# A nanobody against a ubiquitin-like protease domain

The target was a ubiquitin-like protease family profile domain-containing protein from Sipha flava.

Target sequence: MSFLPNRPLTSEDIINNVVKLKIRHFRGVFSRDSLPKKPLKIECAILNLDSFYGNGTHWVCYYRFKNKVIYFDSFGNLPPPIEVQKYFKGNNIIYNCSNFQKYNFYNCGHLCLEFLQRMNQ

Starting nanobody, numbered sequentially along the chain: QVQLVESGGGLVQPGRSLRLSCAASGYSVDDYANAWYRQAPGKQRELVASIGSSGSTRYADSVKGRFTISRDNGKNTVYLQMNSLKPEDTAVYYCNVPGSNYWGQGTQVTVSS

This is the structural model for those sequences.
Amino acid sequence: MSFLPNRPLTSEDIINNVVKLKIRHFRGVFSRDSLPKKPLKIECAILNLDSFYGNGTHWVCYYRFKNKVIYFDSFGNLPPPIEVQKYFKGNNIIYNCSNFQKYNFYNCGHLCLEFLQRMNQ
Amino acid sequence: QVQLVESGGGLVQPGRSLRLSCAASGYSVDDYANAWYRQAPGKQRELVASIGSSGSTRYADSVKGRFTISRDNGKNTVYLQMNSLKPEDTAVYYCNVPGSNYWGQGTQVTVSS
Repeated sequence: MSFLPNRPLTSEDIINNVVKLKIRHFRGVFSRDSLPKKPLKIECAILNLDSFYGNGTHWVCYYRFKNKVIYFDSFGNLPPPIEVQKYFKGNNIIYNCSNFQKYNFYNCGHLCLEFLQRMNQ
Repeated sequence: QVQLVESGGGLVQPGRSLRLSCAASGYSVDDYANAWYRQAPGKQRELVASIGSSGSTRYADSVKGRFTISRDNGKNTVYLQMNSLKPEDTAVYYCNVPGSNYWGQGTQVTVSS
């Protein structure tokens, strides 16, 4: 991911890099309270948690394959927000316990793109 | 098979408006994100606007306030309304499903006197 900017990613950066990295099944960039009406069998998205945290941009993501959902937050050991839990009601949601982000805090979007790229492999 | 067909381009004077259409087949336009890109001669293709499955929209700074992306799920079509056109908006405009290899053929927009 050496071609990503050394700054917090914007939504435009995310879309451009979803295209460049060929991240399939991408439904969009959403806020935690603006998820689609219902899930597809295979889908992924990148979510902005600003409305949850109240003071900045934090990017998280998920990847769904049938009845299994993997939720990724680079801070680690944080369960999905309630909106994501409701959206995937009836699915098993797995989320990472390990911390991947340094305290400088701008690379959460970079890590989400890397995660989704790995899930497409 | 997914197909994306752009239309609505043309030659217009600065300050005028155009509406581009991207007719989609082989998928529903509300299933995945949709985007408009443009490419001027000698330049890299750049993101203009995107719309996610939930209807959330994003715009490049150079077009914010002038362009509007939208869709009509009944017609399975994505639109780009382009107002207050400037010569620097001259480009081939492409619609795309981000992350996929699905691109339209492009539609030429030329803004000049």

Every structure and effect on binding described here came from computation, not from experiment.

## Mutant 1: Y32I and S54V

We began in the nanobody's loops. Tyr32 in CDR1 lay against target His25, Phe26 and Leu40, while Ser54 in CDR2 touched target Phe30 and Pro36 and hydrogen-bonded to the Ser34 backbone. The mutant was expected to be a far weaker binder. No reliable complex emerged, perhaps because isoleucine could not replace a broad ring, or because valine crowded CDR2.

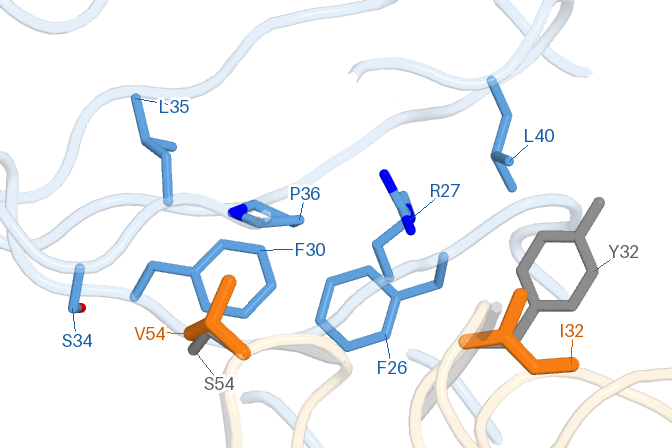
Y32I and S54V on the earlier pose near target Phe26, Phe30 and Leu40, with old side chains gray, new ones orange and target residues blue. These views use one predicted model apiece and draw its polar contacts as dashes; the text goes by what most predictions agree on, which may be fewer bonds.

## Mutant 2: S53G and P98L

Ser53 in CDR2 held target Arg27 through packing and hydrogen bonds, and Pro98 in CDR3 rested on target Ile15 and Val19. These substitutions were predicted to diminish binding sharply, leaving the pose uncertain. Glycine may have loosened its loop, or leucine may have reached too far.

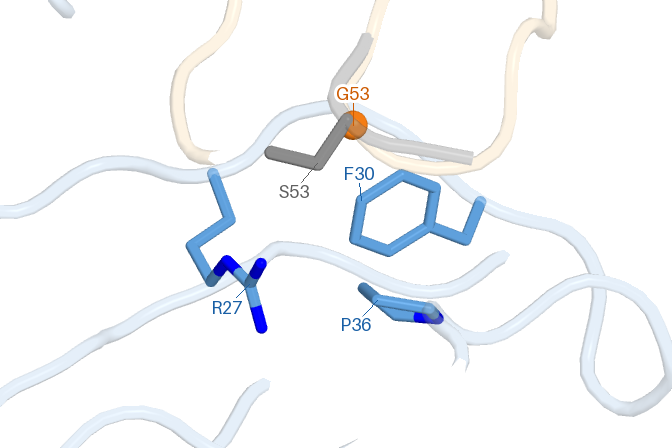
S53G on the earlier pose, beside target Arg27, Phe30 and Pro36.

## Mutant 3: Y32N and G99N

Here asparagine replaced both Tyr32, with its ring against target His25, Phe26 and Leu40, and CDR3's Gly99, which grazed target Val18, Val19 and Lys22 through Arg24. The pair was computed to be highly unfavorable. The model found no convincing fit, and losing the aromatic surface was one plausible cause.

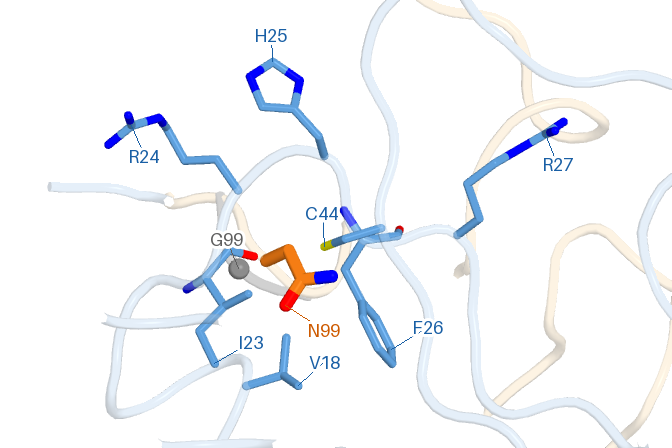
G99N on the earlier pose, near target Val18, Ile23 and Arg24.

## Mutant 4: S53Q and N96M

Next, glutamine replaced Ser53, the partner of target Arg27, and methionine replaced CDR3's Asn96, which only brushed target Val19. This was expected to reduce affinity greatly. Without a dependable pose, we could only suspect that glutamine was too long for its site.

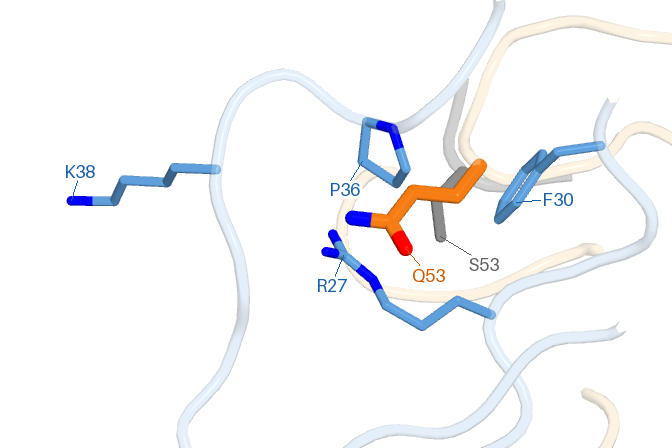
S53Q on the earlier pose, near target Arg27, Phe30 and Pro36.

## Mutant 5: D31V and R58I

Asp31 in CDR1 touched target Leu40 and made a backbone hydrogen bond to Arg27, while Arg58 in CDR2 hydrogen-bonded to target Ser11. Making both hydrophobic was predicted to diminish binding severely. The nanobody could not be placed with confidence, possibly because these sites needed polar groups.

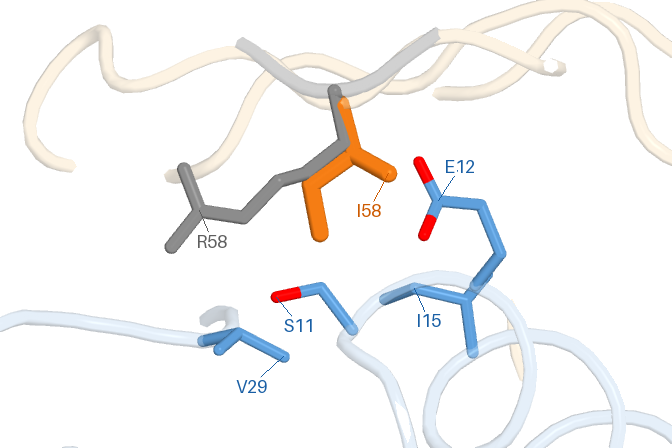
R58I on the earlier pose, near target Ser11, Glu12 and Val29.

## Mutant 6: A33L and G52S

Ala33 in CDR1 touched target Phe26 and paired with its backbone, and Gly52 in CDR2 skimmed target Arg27, Gly28 and Phe30. Predicted affinity was about unchanged, so we kept the starting design.

Leu33 preserved the backbone bond and added target Ile15 and Gly28, while Ser52 met target Phe30. Other packing appeared nearby, but the nanobody's Ser56 lost its hydrogen bond to the target's Val29 backbone. Gains and losses may have canceled.

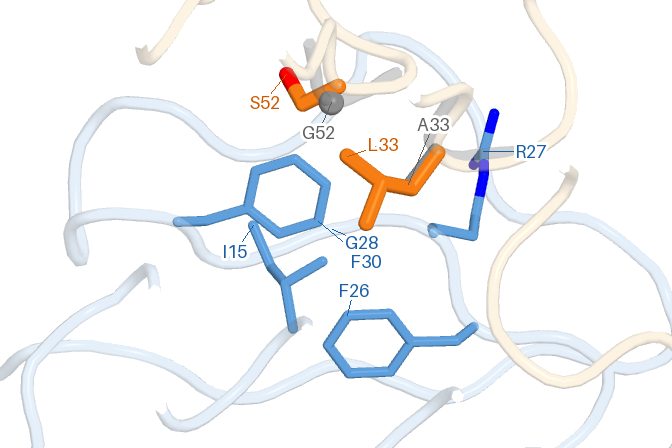
A33L and G52S among target Ile15, Phe26, Gly28 and Phe30.

## Mutant 7: A33S and G99I

This mutant put a hydroxyl on Ala33, against target Phe26, and a branched side chain on Gly99, near target Val18 and Ile23. It was expected to be a much weaker binder, with no settled pose. Serine may have suited the nonpolar surface poorly, or isoleucine may have lacked room.

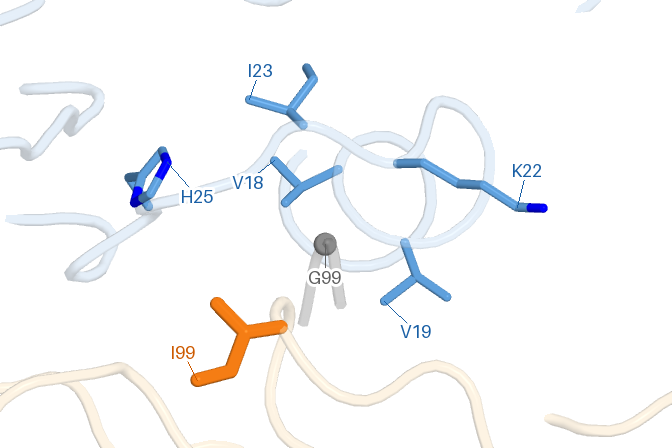
G99I on the earlier pose, facing target Val18, Val19 and Ile23.

## Mutant 8: S56Y and G99T

Ser56 in CDR2 hydrogen-bonded to the target's Val29 backbone, and Gly99 sat lightly beside target Lys22 and Ile23. Enlarging both was computed to be strongly unfavorable. The complex was unresolved, but a pattern suggested that position 99 needed glycine's small size or backbone freedom.

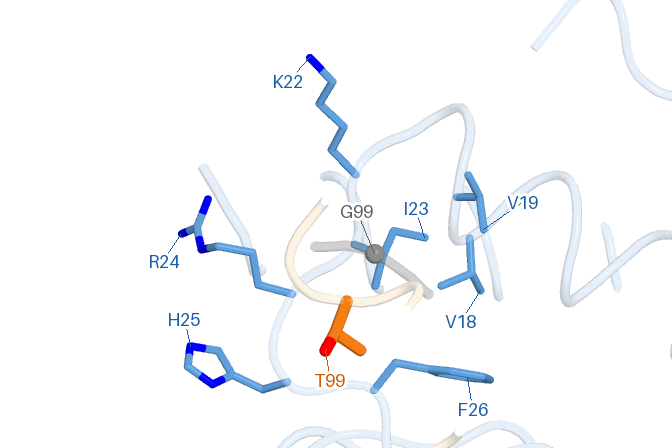
G99T on the earlier pose, near target Val18, Lys22 and Ile23.

## Mutant 9: A33T and G52R

We returned to Ala33, paired with target Phe26, and Gly52, close to target Gly28 and Phe30. The substitutions were expected to reduce affinity drastically, and no trustworthy arrangement remained. Arginine might have been too bulky, or repelled by target Arg27, though threonine could also have contributed.

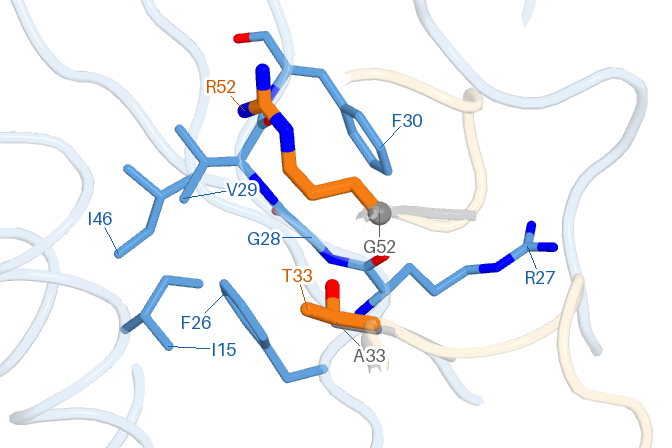
A33T and G52R on the earlier pose, around target Phe26, Arg27 and Phe30.

## Mutant 10: S53T and S54L

Both neighboring serines grew, Ser53 against target Arg27 and Ser54 against target Phe30 and Pro36. The result was expected to be a far weaker binder. Its position on the target was unclear, as might happen if this turn sat too close for branched side chains.

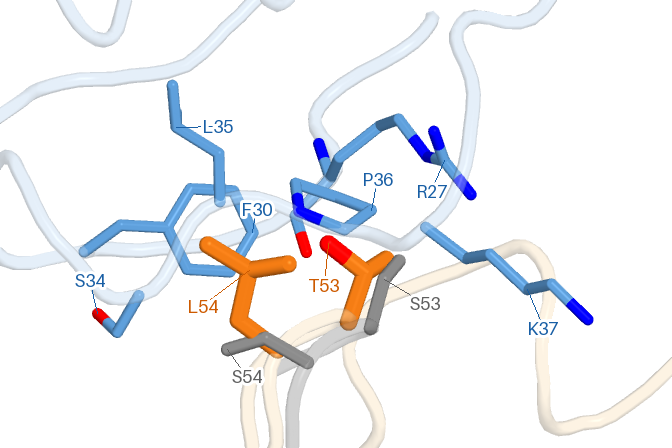
S53T and S54L on the earlier pose, beside target Arg27, Phe30 and Pro36.

## Mutant 11: S50R and N96D

Ser50 in CDR2 rested on target Ile15, and Asn96 lay at the fringe of target Val19. Giving both a charge was predicted to diminish binding greatly. No credible pose formed, plausibly because burying charges against this hydrophobic helix surface was costly.

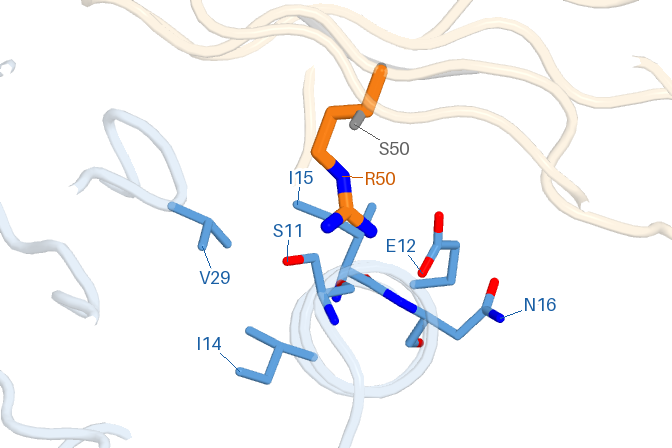
S50R on the earlier pose, near target Ser11, Glu12 and Ile15.

## Mutant 12: Y32V and P98L

Valine replaced Tyr32 at target His25, Phe26 and Leu40, while leucine again replaced Pro98 at target Ile15 and Val19. The combination was computed to be very unfavorable, with no firm placement. Either substitution could have been responsible, since each position had already figured in large predicted losses.

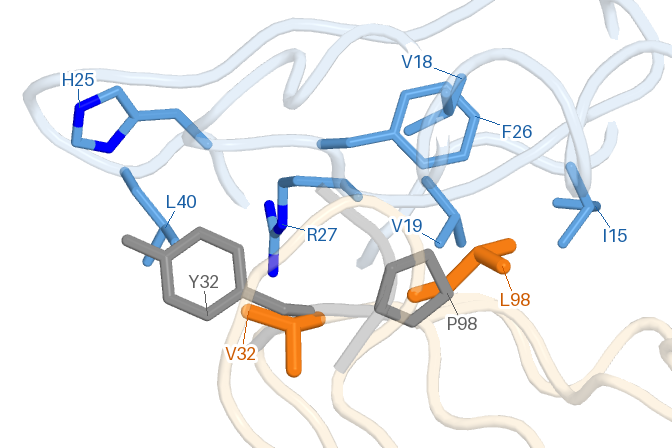
P98L and Y32V on the earlier pose, near target Ile15, Val19, Phe26 and Leu40.

## Mutant 13: S53A and S54A

This time both serines lost their hydroxyls, at sites where they hydrogen-bonded to target Arg27 and Ser34. The change was expected to enhance affinity, and this became the best design so far.

Ala53 kept its packing and backbone pairing with target Arg27, and Ala54 still touched target Phe30 and Pro36. The other hydrogen bonds at these positions disappeared. Perhaps they had never repaid the cost of stripping water from the hydroxyls.

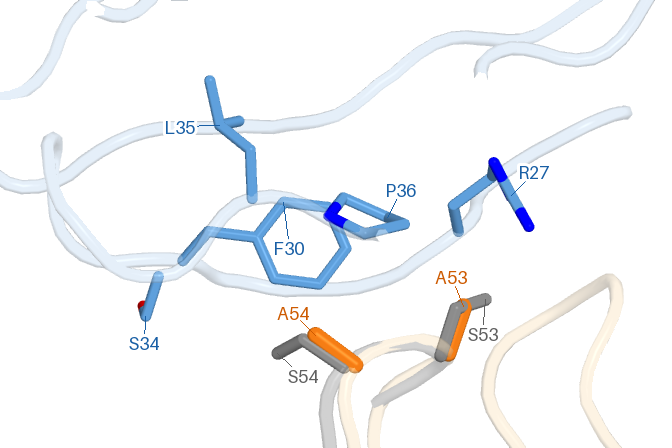
S53A and S54A beside target Arg27, Phe30, Ser34 and Pro36.

## Mutant 14: S50T and A53N

In that new design, Ser50 only grazed target Ile15, while Ala53 lay against target Arg27. Enlarging them was predicted to diminish binding steeply. The pose became unreliable, consistent with position 53 having little space beyond a methyl or hydroxyl group.

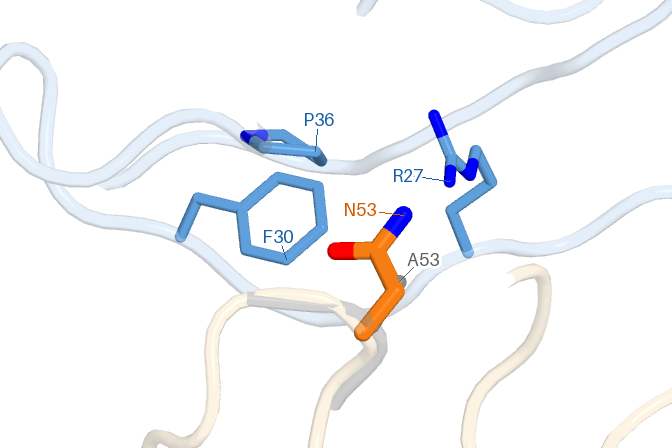
A53N on the earlier pose, near target Arg27, Phe30 and Pro36.

## Mutant 15: P98V and N101D

Both substitutions fell in CDR3, where Pro98 contacted target Ile15 and Val19 and Asn101 just reached target Lys22. The mutant was expected to be a stronger binder and became the best design so far, retaining both alanines.

Val98 extended its packing to target Val18 and Phe26, and Asp101 formed a salt bridge with target Lys22. The nanobody's Tyr32 gained packing and a hydrogen bond to the target's Ile42 backbone, although Ala33 lost some contacts. Fuller hydrophobic packing and charge pairing could both have helped.

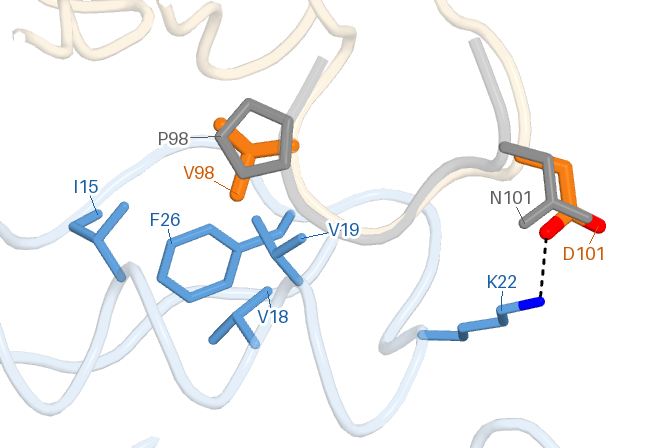
P98V and N101D against target Ile15, Val18, Val19, Lys22 and Phe26.

## Mutant 16: D31F and G99V

Asp31 met target Arg27 and Leu40, and Gly99 skirted target Val18 and Ile23. These larger hydrophobic replacements were expected to reduce affinity sharply against the best design so far. No persuasive complex resulted, as with the earlier mutants that gave position 99 a side chain.

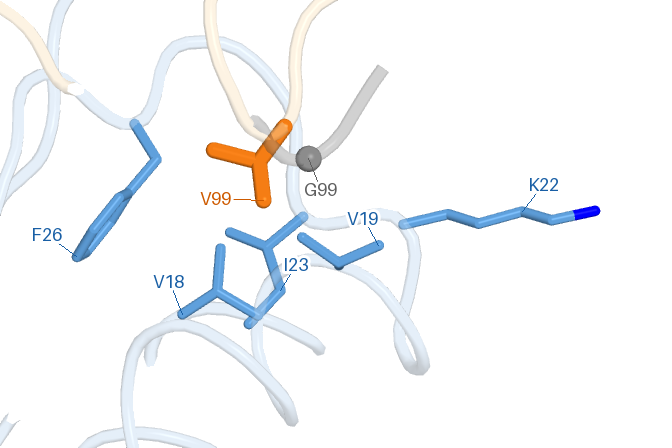
G99V near target Val18, Val19, Lys22 and Ile23.

## Mutant 17: D31E and Y32W

These substitutions were more conservative. Asp31 contacted target Arg27 and Leu40, while Tyr32 now touched target His25, Phe26, Arg27 and Leu40 and bonded to the Ile42 backbone. The pair was computed to be unfavorable.

Glu31 kept the backbone bond but left target Leu40. Trp32 lost target Phe26 and the Ile42 bond, suggesting that tyrosine's shape and hydroxyl mattered.

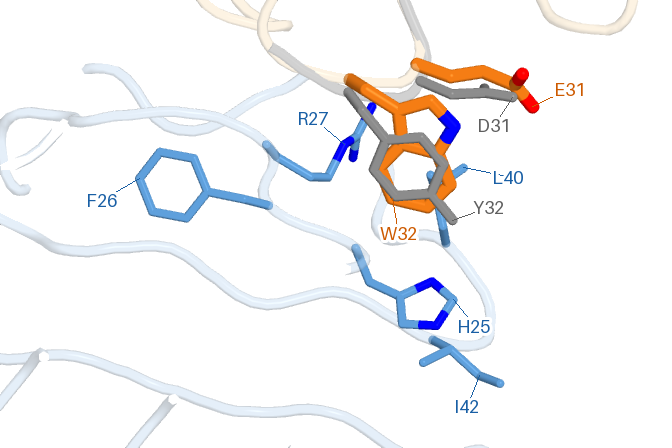
Y32W and D31E near target His25, Phe26, Arg27, Leu40 and Ile42.

## Mutant 18: S56R and R58N

Ser56 now scarcely touched target Val29, whereas Arg58 hydrogen-bonded to target Ser11 and the Val29 backbone. Moving the arginine was predicted to leave binding about the same, so the best design so far stood.

Arg56 took over the bond to target Ser11 and packed on Val29, while Asn58 made only glancing contact. One arginine apparently stood in for the other.

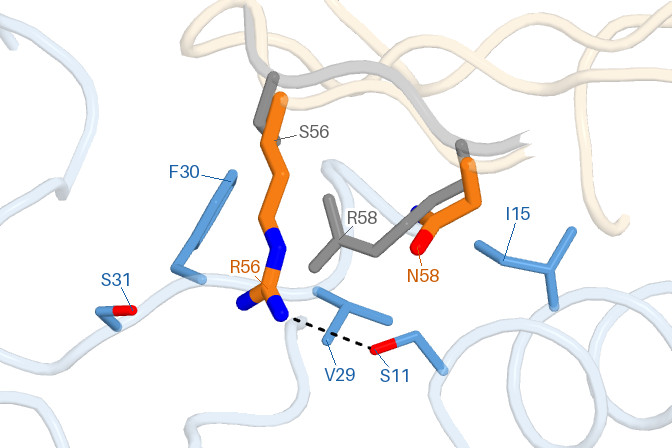
S56R and R58N near target Ser11, Ile15 and Val29.

## What this target wanted

The overall best was mutant 15, carrying S53A, S54A, P98V and N101D. It had a confidently modelled interface and was expected to be a far stronger binder than the start.

Final sequence: QVQLVESGGGLVQPGRSLRLSCAASGYSVDDYANAWYRQAPGKQRELVASIGAAGSTRYADSVKGRFTISRDNGKNTVYLQMNSLKPEDTAVYYCNVVGSDYWGQGTQVTVSS

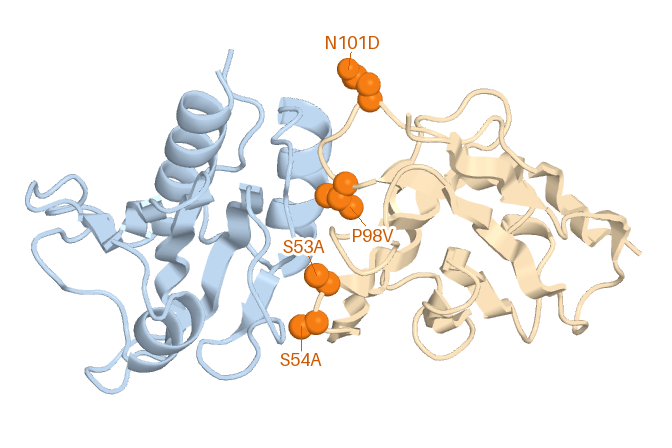
The final complex, with the target pale blue, the nanobody pale orange and changed side chains as orange spheres.

The predictions favored covering the target's helix around Ile15 and Val19 with compact Val98, supported by framework Tyr37, Leu47 and Trp103, with acidic Asp101 facing target Lys22. They favored backbone pairing from Ala33 and Ala53 to target Phe26 and Arg27, a small nonpolar Ala54 against target Phe30 and Pro36, and Tyr32 reaching from target His25 to Ile42. An arginine at nanobody position 58 or 56 served target Ser11.

They disfavored designs that replaced the nanobody's Tyr32, Asp31 or Gly99, enlarged positions 50, 53 or 54, or put leucine at 98. Because substitutions always came in pairs, these preferences remained inferences about each position.